The binder covered a strand-rich surface of a bacterial DUF2004 domain-containing protein, together with the target's N-terminal segment and the edge of a neighboring helical region. All structures and binding outcomes described here were predicted by computer, and none was measured.

Target sequence: MLEPYRKKNRPMRKQSDQGLDDKRYELLRKFVQALSDLDSSTLQEDFDLTSVMILEIYELLPVYFLEGAAISIPLPTYGAAGDLIPLMTTYDYGDGDIAVECYLLGDGEPSEAILHVHFEKGNLIYGFINS

Starting binder, a 71-residue minibinder: MKREDNPVWIHDLKGVPILSFWVKADISLDDLIKEIKEVVKENGIEDFVAHGRIKDGSLLILVNDKPYLVR

In silico complex, binder last:
Amino acid sequence: MLEPYRKKNRPMRKQSDQGLDDKRYELLRKFVQALSDLDSSTLQEDFDLTSVMILEIYELLPVYFLEGAAISIPLPTYGAAGDLIPLMTTYDYGDGDIAVECYLLGDGEPSEAILHVHFEKGNLIYGFINS
Amino acid sequence: MKREDNPVWIHDLKGVPILSFWVKADISLDDLIKEIKEVVKENGIEDFVAHGRIKDGSLLILVNDKPYLVR
Repeated sequence: MLEPYRKKNRPMRKQSDQGLDDKRYELLRKFVQALSDLDSSTLQEDFDLTSVMILEIYELLPVYFLEGAAISIPLPTYGAAGDLIPLMTTYDYGDGDIAVECYLLGDGEPSEAILHVHFEKGNLIYGFINS
Repeated sequence: MKREDNPVWIHDLKGVPILSFWVKADISLDDLIKEIKEVVKENGIEDFVAHGRIKDGSLLILVNDKPYLVR
């Protein structure tokens, strides 16, 4: 009997509130720029989102952001000025892969939208957005 | 869809990540629920929220035993 394929379970450990290395940060920035631009081609071609995932995102964005708002991620230095709640949190699997939870900015201001992604072998993998 | 597998996120009820694992991207809703329940049982997790994707990319949110399919 063949069973569904399932990769090894990986406990998550909080790694840092300080953000990402430059390469991963740039991937995340490009992904969120594509969200901000409603750039379906980039989301599909570079980040492997399906049409269903893209529709889900496009239905969610107006819940959190005014029409036409520029959506972005915190600068790498954000939060150093005494903020009590970090805007980007990384979780380490212990093998070099990580998960990220990132509050999205609308016109530079923190929103309630939290982006969840994985980084696996240098690739950004979209999870979901919630609050 | 180019991906062969999708991540499943397991959080506690406060939203703190506990673990993740991967399932085949073509997984059905019923099989995804089964896999999540096996994983949480194997890891002694009693209360959780799970997020995972089924074969059409629709998002399953499983809060303990209560499934919610976003699409």

In the starting model, the binder's second strand paired with the target backbone at K7, R10 and M12, while its other strands faced the target's sheet around H116, H118 and F128. Each round placed substitutions in the incumbent, the best design up to that point, and was compared against it.

## Round 1

E35I/E42N/L59A gave a worse predicted binder and was discarded. Binder E35 and E42, both helical, had formed salt bridges with target R6, and neither uncharged replacement kept a steady contact. On the fourth strand, binder L59 had packed against target F128, whereas alanine only grazed target E56. The hydrogen bond from binder H11 to target E101 also disappeared. With charge pairing and nonpolar packing lost together, the decline could not be assigned to one substitution.

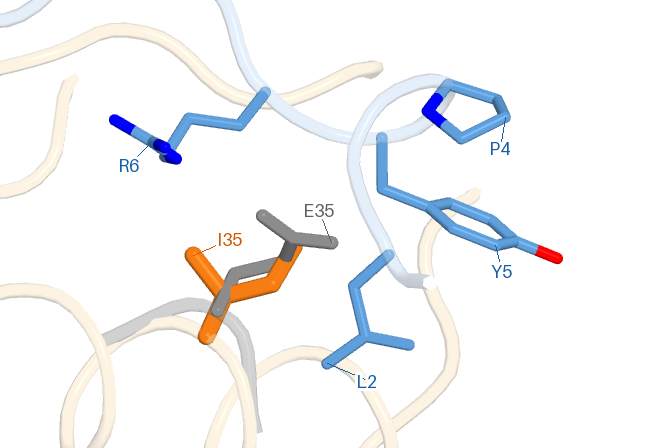
E35I near target L2, P4, Y5 and R6, with the old side chain in gray, the new one in orange and target residues in blue. The close-ups each come from a single predicted structure, whose polar contacts are dashed; only those that persist from model to model count as bonds in the text.

## Round 2

H51I/L59I was predicted to be strongly unfavorable for binding. Binder H51 and L59, on the third and fourth strands, had both rested against target F128, but the variant could not be placed on the target with confidence. Isoleucine is hydrophobic, yet it branches close to the backbone and has no ring, so shape may have mattered more here than nonpolar character alone.

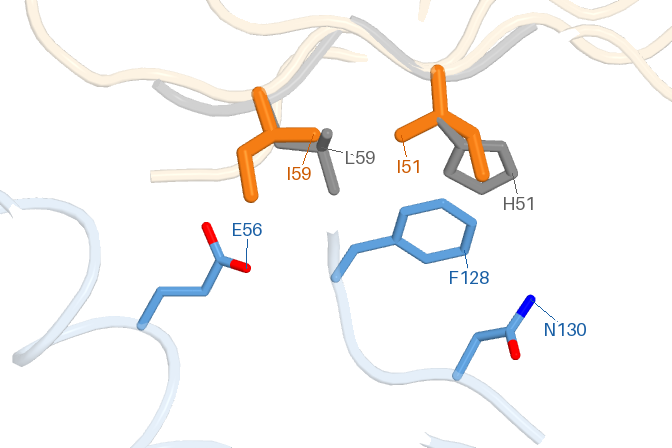
H51I/L59I laid onto the earlier design's pose, with target E56, F128 and N130.

## Round 3

D5Y/E35A likely bound better than the incumbent, according to the model, and replaced it. On the first strand, binder D5 had formed a salt bridge with target K7; the tyrosine packed against that lysine instead, as aromatic rings often do along its hydrocarbon stem. Binder A35 gave up the salt bridge to target R6 and packed on target Y5, which binder I27 now reached too. The small alanine may have let the target's N-terminal segment settle closer, although neither substitution was tested alone.

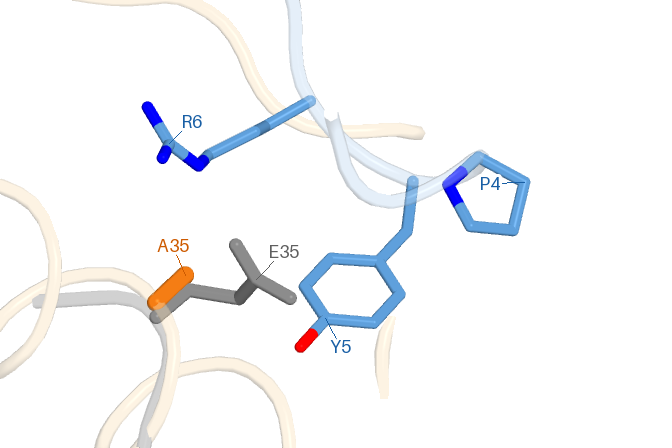
E35A with target P4, Y5 and R6.

## Round 4

W9L/I18L pushed predicted binding sharply downward, and no reliable complex emerged. Binder W9, on the first strand, had spread across target M12, A99, H116, V117, H118 and F128, an area that leucine is too small to cover. Binder I18 had paired with target M12 through its backbone, which leucine could in principle still do. The missing indole was therefore the more plausible cause.

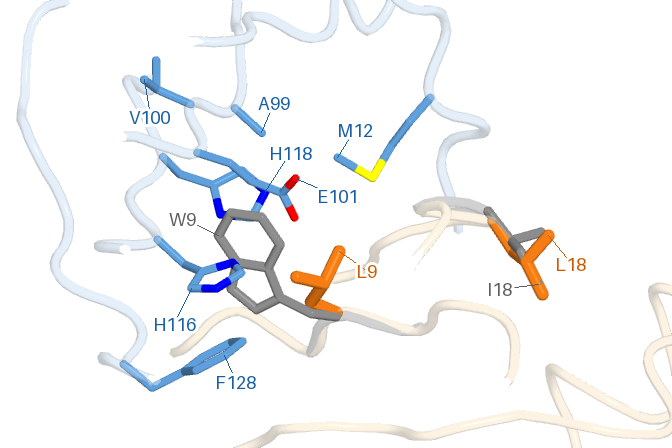
W9L/I18L laid onto the earlier design's pose, with target M12, A99, V100, E101, H116, H118 and F128.

## Round 5

R3N/L59K yielded a much worse predicted binder, with an uncertain placement. Binder R3, in the N-terminal loop, had lain against target D48 and I125, and asparagine lacks both its reach and its charge. Lysine at binder position 59 introduced a charge where leucine had met the nonpolar ring of target F128. Either change could have been costly.

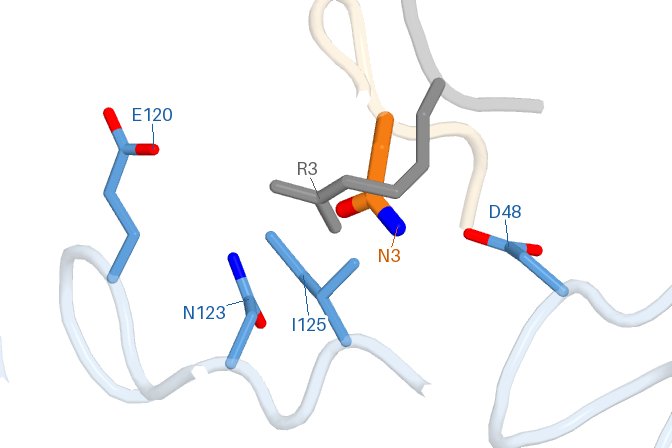
R3N with target D48, E120, N123 and I125.

## Round 6

K24M/R53W was highly unfavorable for predicted binding and left no trustworthy model of the complex. Binder R53, on the third strand, had packed on target M53, formed a salt bridge with target E56 and hydrogen-bonded to the backbone of target G127. A rigid, neutral tryptophan could hardly reproduce that combination. Binder K24, on the second strand, had packed on target Y5 and paired with its backbone; methionine seemed the milder change but was not isolated.

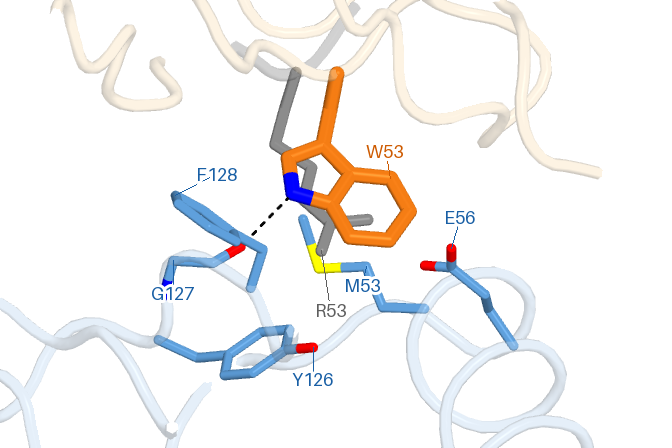
R53W with target M53, E56, Y126, G127 and F128.

## Round 7

Against the target, L59N/R71Y was expected to fare far worse than the incumbent. The polar asparagine only brushed target E56 and F128, where leucine had packed on the ring. The binder's terminal R71 had by then been in marginal contact with target V52, L55 and E59, and tyrosine merely skimmed E59. Hydrogen bonds from binder H11 to target E101 and from binder D56 to target T50 were lost, suggesting a disturbance beyond the substituted sites.

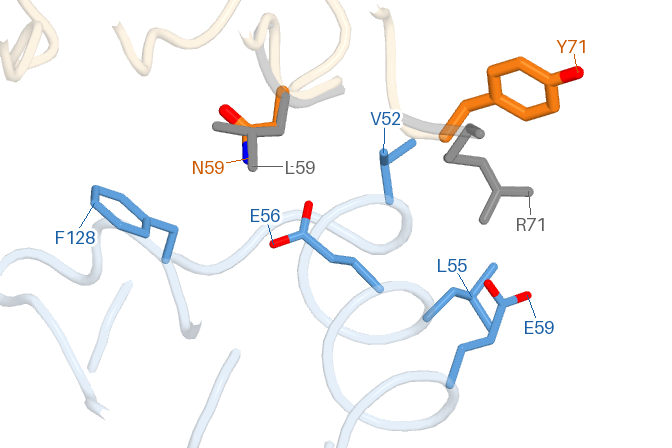
R71Y and L59N with target V52, L55, E56, E59 and F128.

## Round 8

H11F/H51Y moved predicted binding upward and became the incumbent. On the first strand, binder F11 traded the histidine's hydrogen bond to target E101 for packing against target H116 and F128. Binder Y51 kept its contact with F128 and added a hydrogen bond to target N130. Binder W9 gained target G127 and released A99, while binder P17 left target E101. The pair probably enclosed F128 more fully in aromatic side chains, though the share of each remained unknown.

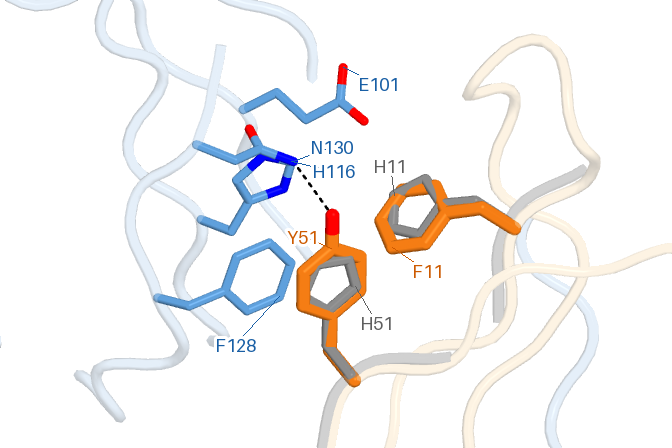
H11F/H51Y with target E101, H116, F128 and N130.

## Round 9

R3G/K34R produced a far worse binder in the model. Binder R3 had packed on target D48 and I125 and formed a salt bridge with D48; glycine, having no side chain, held no steady contact. On the helix, binder position 34 only exchanged a glancing contact with target L2 for one with target Y5. The backbone hydrogen bond linking binder D56 to target T50 also vanished. Removal of R3 was the likelier cause, consistent with round 5.

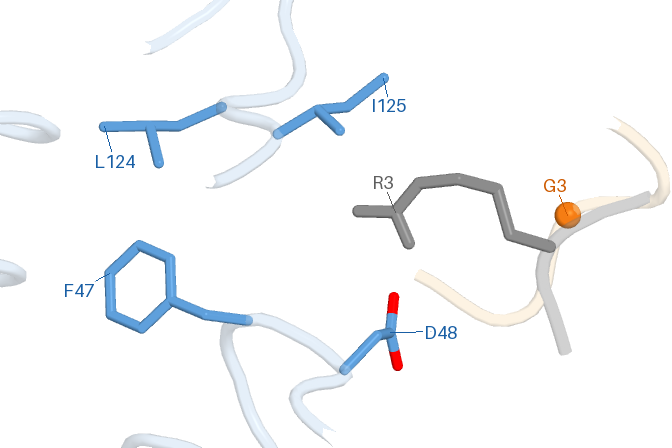
R3G with target F47, D48, L124 and I125.

## Round 10

A35L/R53E was computed to be markedly unfavorable for binding, with no dependable placement. Glutamate reversed the charge at binder position 53, which had paired with target E56, and could not donate the hydrogen bond to the backbone of target G127. Binder A35 had lain just within reach of target L2 and R6, so the larger leucine might also have crowded that segment.

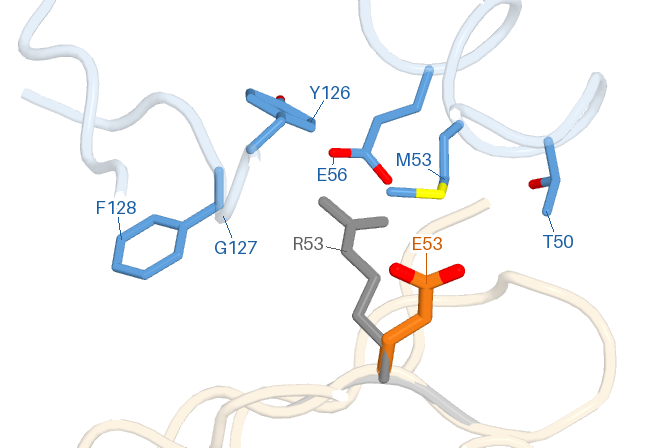
R53E laid onto the earlier design's pose, with target T50, M53, E56, Y126, G127 and F128.

## Round 11

The modelled binding of K34L/N43Q was about equal to that of the incumbent, which was retained. Leucine dropped the faint contact between binder K34 and target L2, while glutamine grazed target N9 just as binder N43 had. Both helical positions appeared too peripheral for these changes to matter.

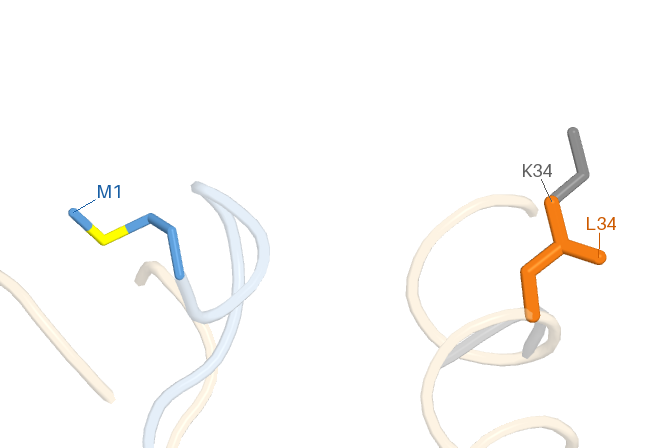
K34L with target M1.

## Round 12

M1N/E42Q/E46K raised predicted binding and was carried forward. The binder's first residue brushed target D48 before and after, and loop position 46 had no steady contact in either form. Binder Q42 lost the salt bridge to target R6 and only skimmed target N9, and binder W22 ceased packing on target R10. These contacts did not explain the gain. The binder's net charge became more positive, which might have suited an acidic target, but this was conjecture.

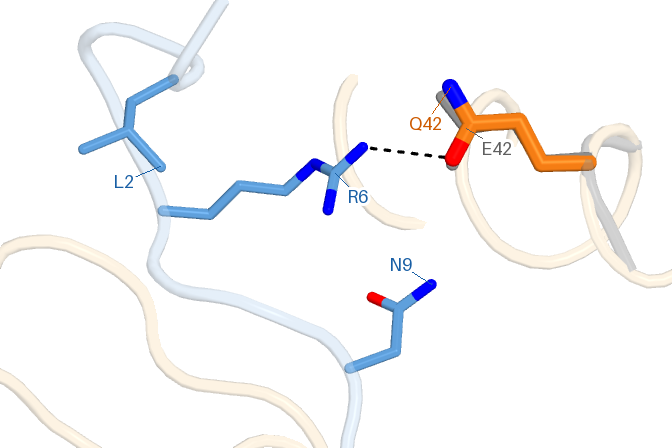
E42Q with target L2, R6 and N9.

## Round 13

F11V/F21N resulted in a substantially worse predicted binder. Valine made no steady contact where binder F11 had packed on target H116 and F128. On the second strand, binder N21 replaced the phenylalanine's packing on target N9 with a hydrogen bond. Binder W22 gained a backbone bond to target R6, but binder V39 left target N9 and binder D56 lost its bond to target T50. The new polar contacts apparently could not offset the loss of the rings.

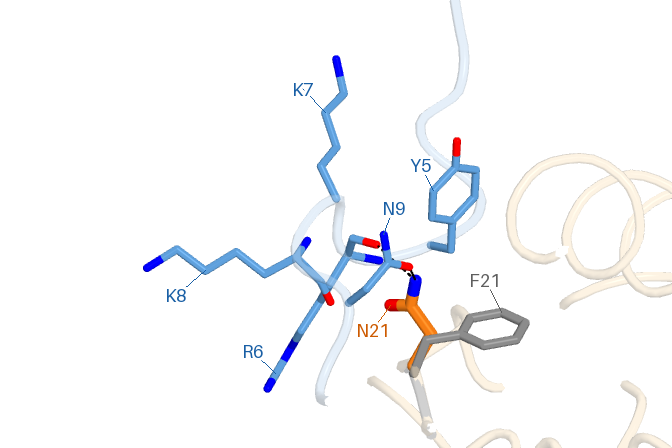
F21N with target Y5, R6, K7, K8 and N9.

## Round 14

K2N/Y51L was predicted to be very unfavorable for binding, and its position on the target was unresolved. Binder K2, in the N-terminal loop, had only grazed target D48. Binder Y51 had both packed on target F128 and hydrogen-bonded to target N130, and leucine offered neither ring nor hydroxyl. Together with round 2, this suggested a preference for an aromatic side chain at position 51.

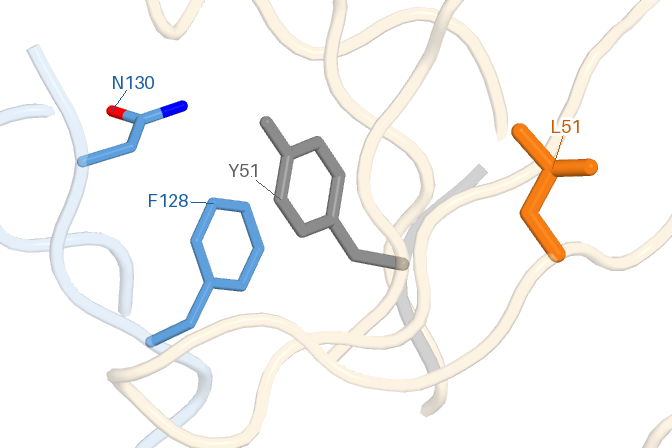
Y51L laid onto the earlier design's pose, with target F128 and N130.

## Round 15

For K24R/L59V, computed binding was far below the incumbent's, and the complex was not confidently modelled. Arginine preserved the charge of binder K24, which had packed and backbone-paired with target Y5, but added a bulkier tip. Valine, shorter and branched nearer the backbone, may not have met target F128 as binder L59 had.

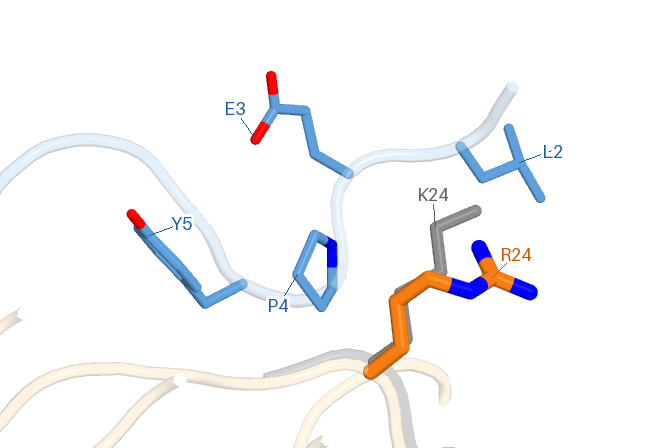
K24R with target L2, E3, P4 and Y5.

## Round 16

E38Q/L59V drove predicted binding steeply downward, again without a credible placement. Binder E38, on the helix, had made no steady target contact, so suspicion fell on the loss of leucine against target F128, shared with round 15. Size alone was an incomplete explanation, since the variant carrying alanine in round 1 had declined less, albeit in a different background.

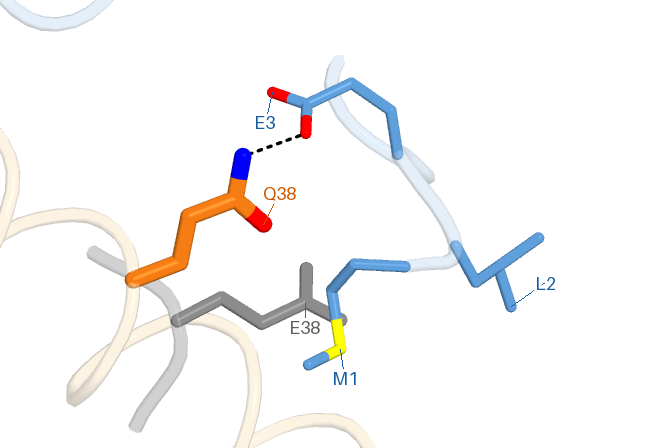
E38Q with target M1, L2 and E3.

## Round 17

K2Y/P7D gave a far worse predicted binder that could not be positioned reliably. Binder K2 had been at the fringe of target D48, whereas binder P7, on the first strand, had packed on target H118 and I125. Aspartate replaced that compact nonpolar ring with a charge and freed the backbone, making it the more probable source of the decline.

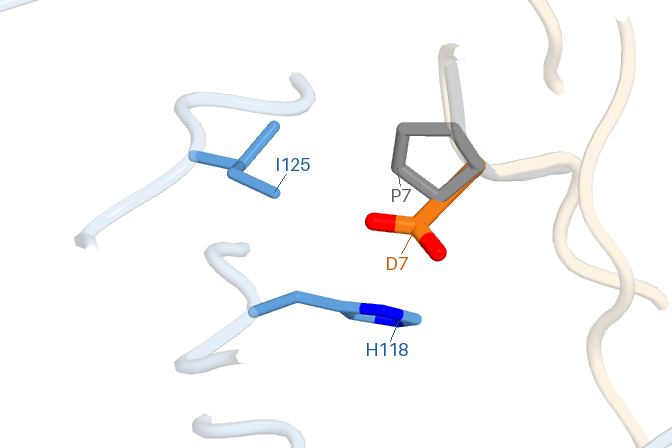
P7D laid onto the earlier design's pose, with target H118 and I125.

## Final design and target preferences

The best design overall arose in round 12 and carried M1N/D5Y/H11F/E35A/E42Q/E46K/H51Y. Its modelled interface was confident, and its predicted binding was far better than that of the starting binder.

Final binder: NKREYNPVWIFDLKGVPILSFWVKADISLDDLIKAIKEVVKQNGIKDFVAYGRIKDGSLLILVNDKPYLVR

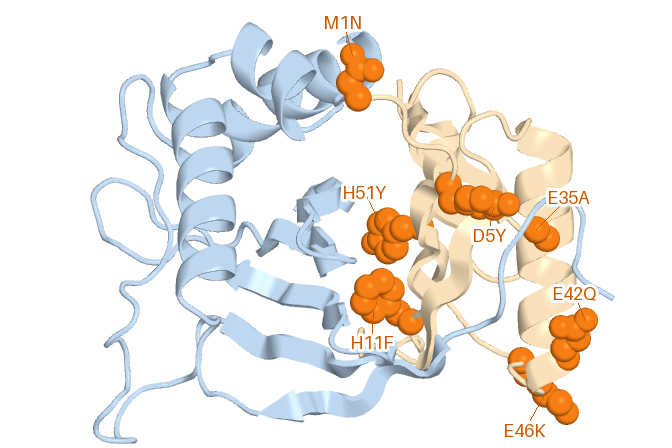
The whole final complex, with the target in pale blue, the binder in pale orange and side chains differing from the start as orange spheres.

Because substitutions always came in groups, preferences at single positions remained inferences. The predictions favored a largely aromatic cluster around target F128: tryptophan at binder position 9, reaching target H116 to H118; phenylalanine at 11; tyrosine at 51, with its hydrogen bond to target N130; and leucine at 59. Binder P7 and W22 covered target H118 and I125, and binder F21 rested on target N9. Binder I18, S20, W22 and K24 supplied backbone pairing with target M12, R10, K7 and Y5, respectively.

At the margins, the predictions favored arginine at binder positions 3 and 53, opposite target D48 and E56, where a long side chain could both pack and pair its charge. Salt bridges to target R6 and K7 appeared dispensable, and binder positions 34 and 43 tolerated the changes tried. The predictions argued against exchanging the central rings for aliphatic residues, replacing either arginine, placing an acid at position 7, or altering L59, even to another hydrophobic residue.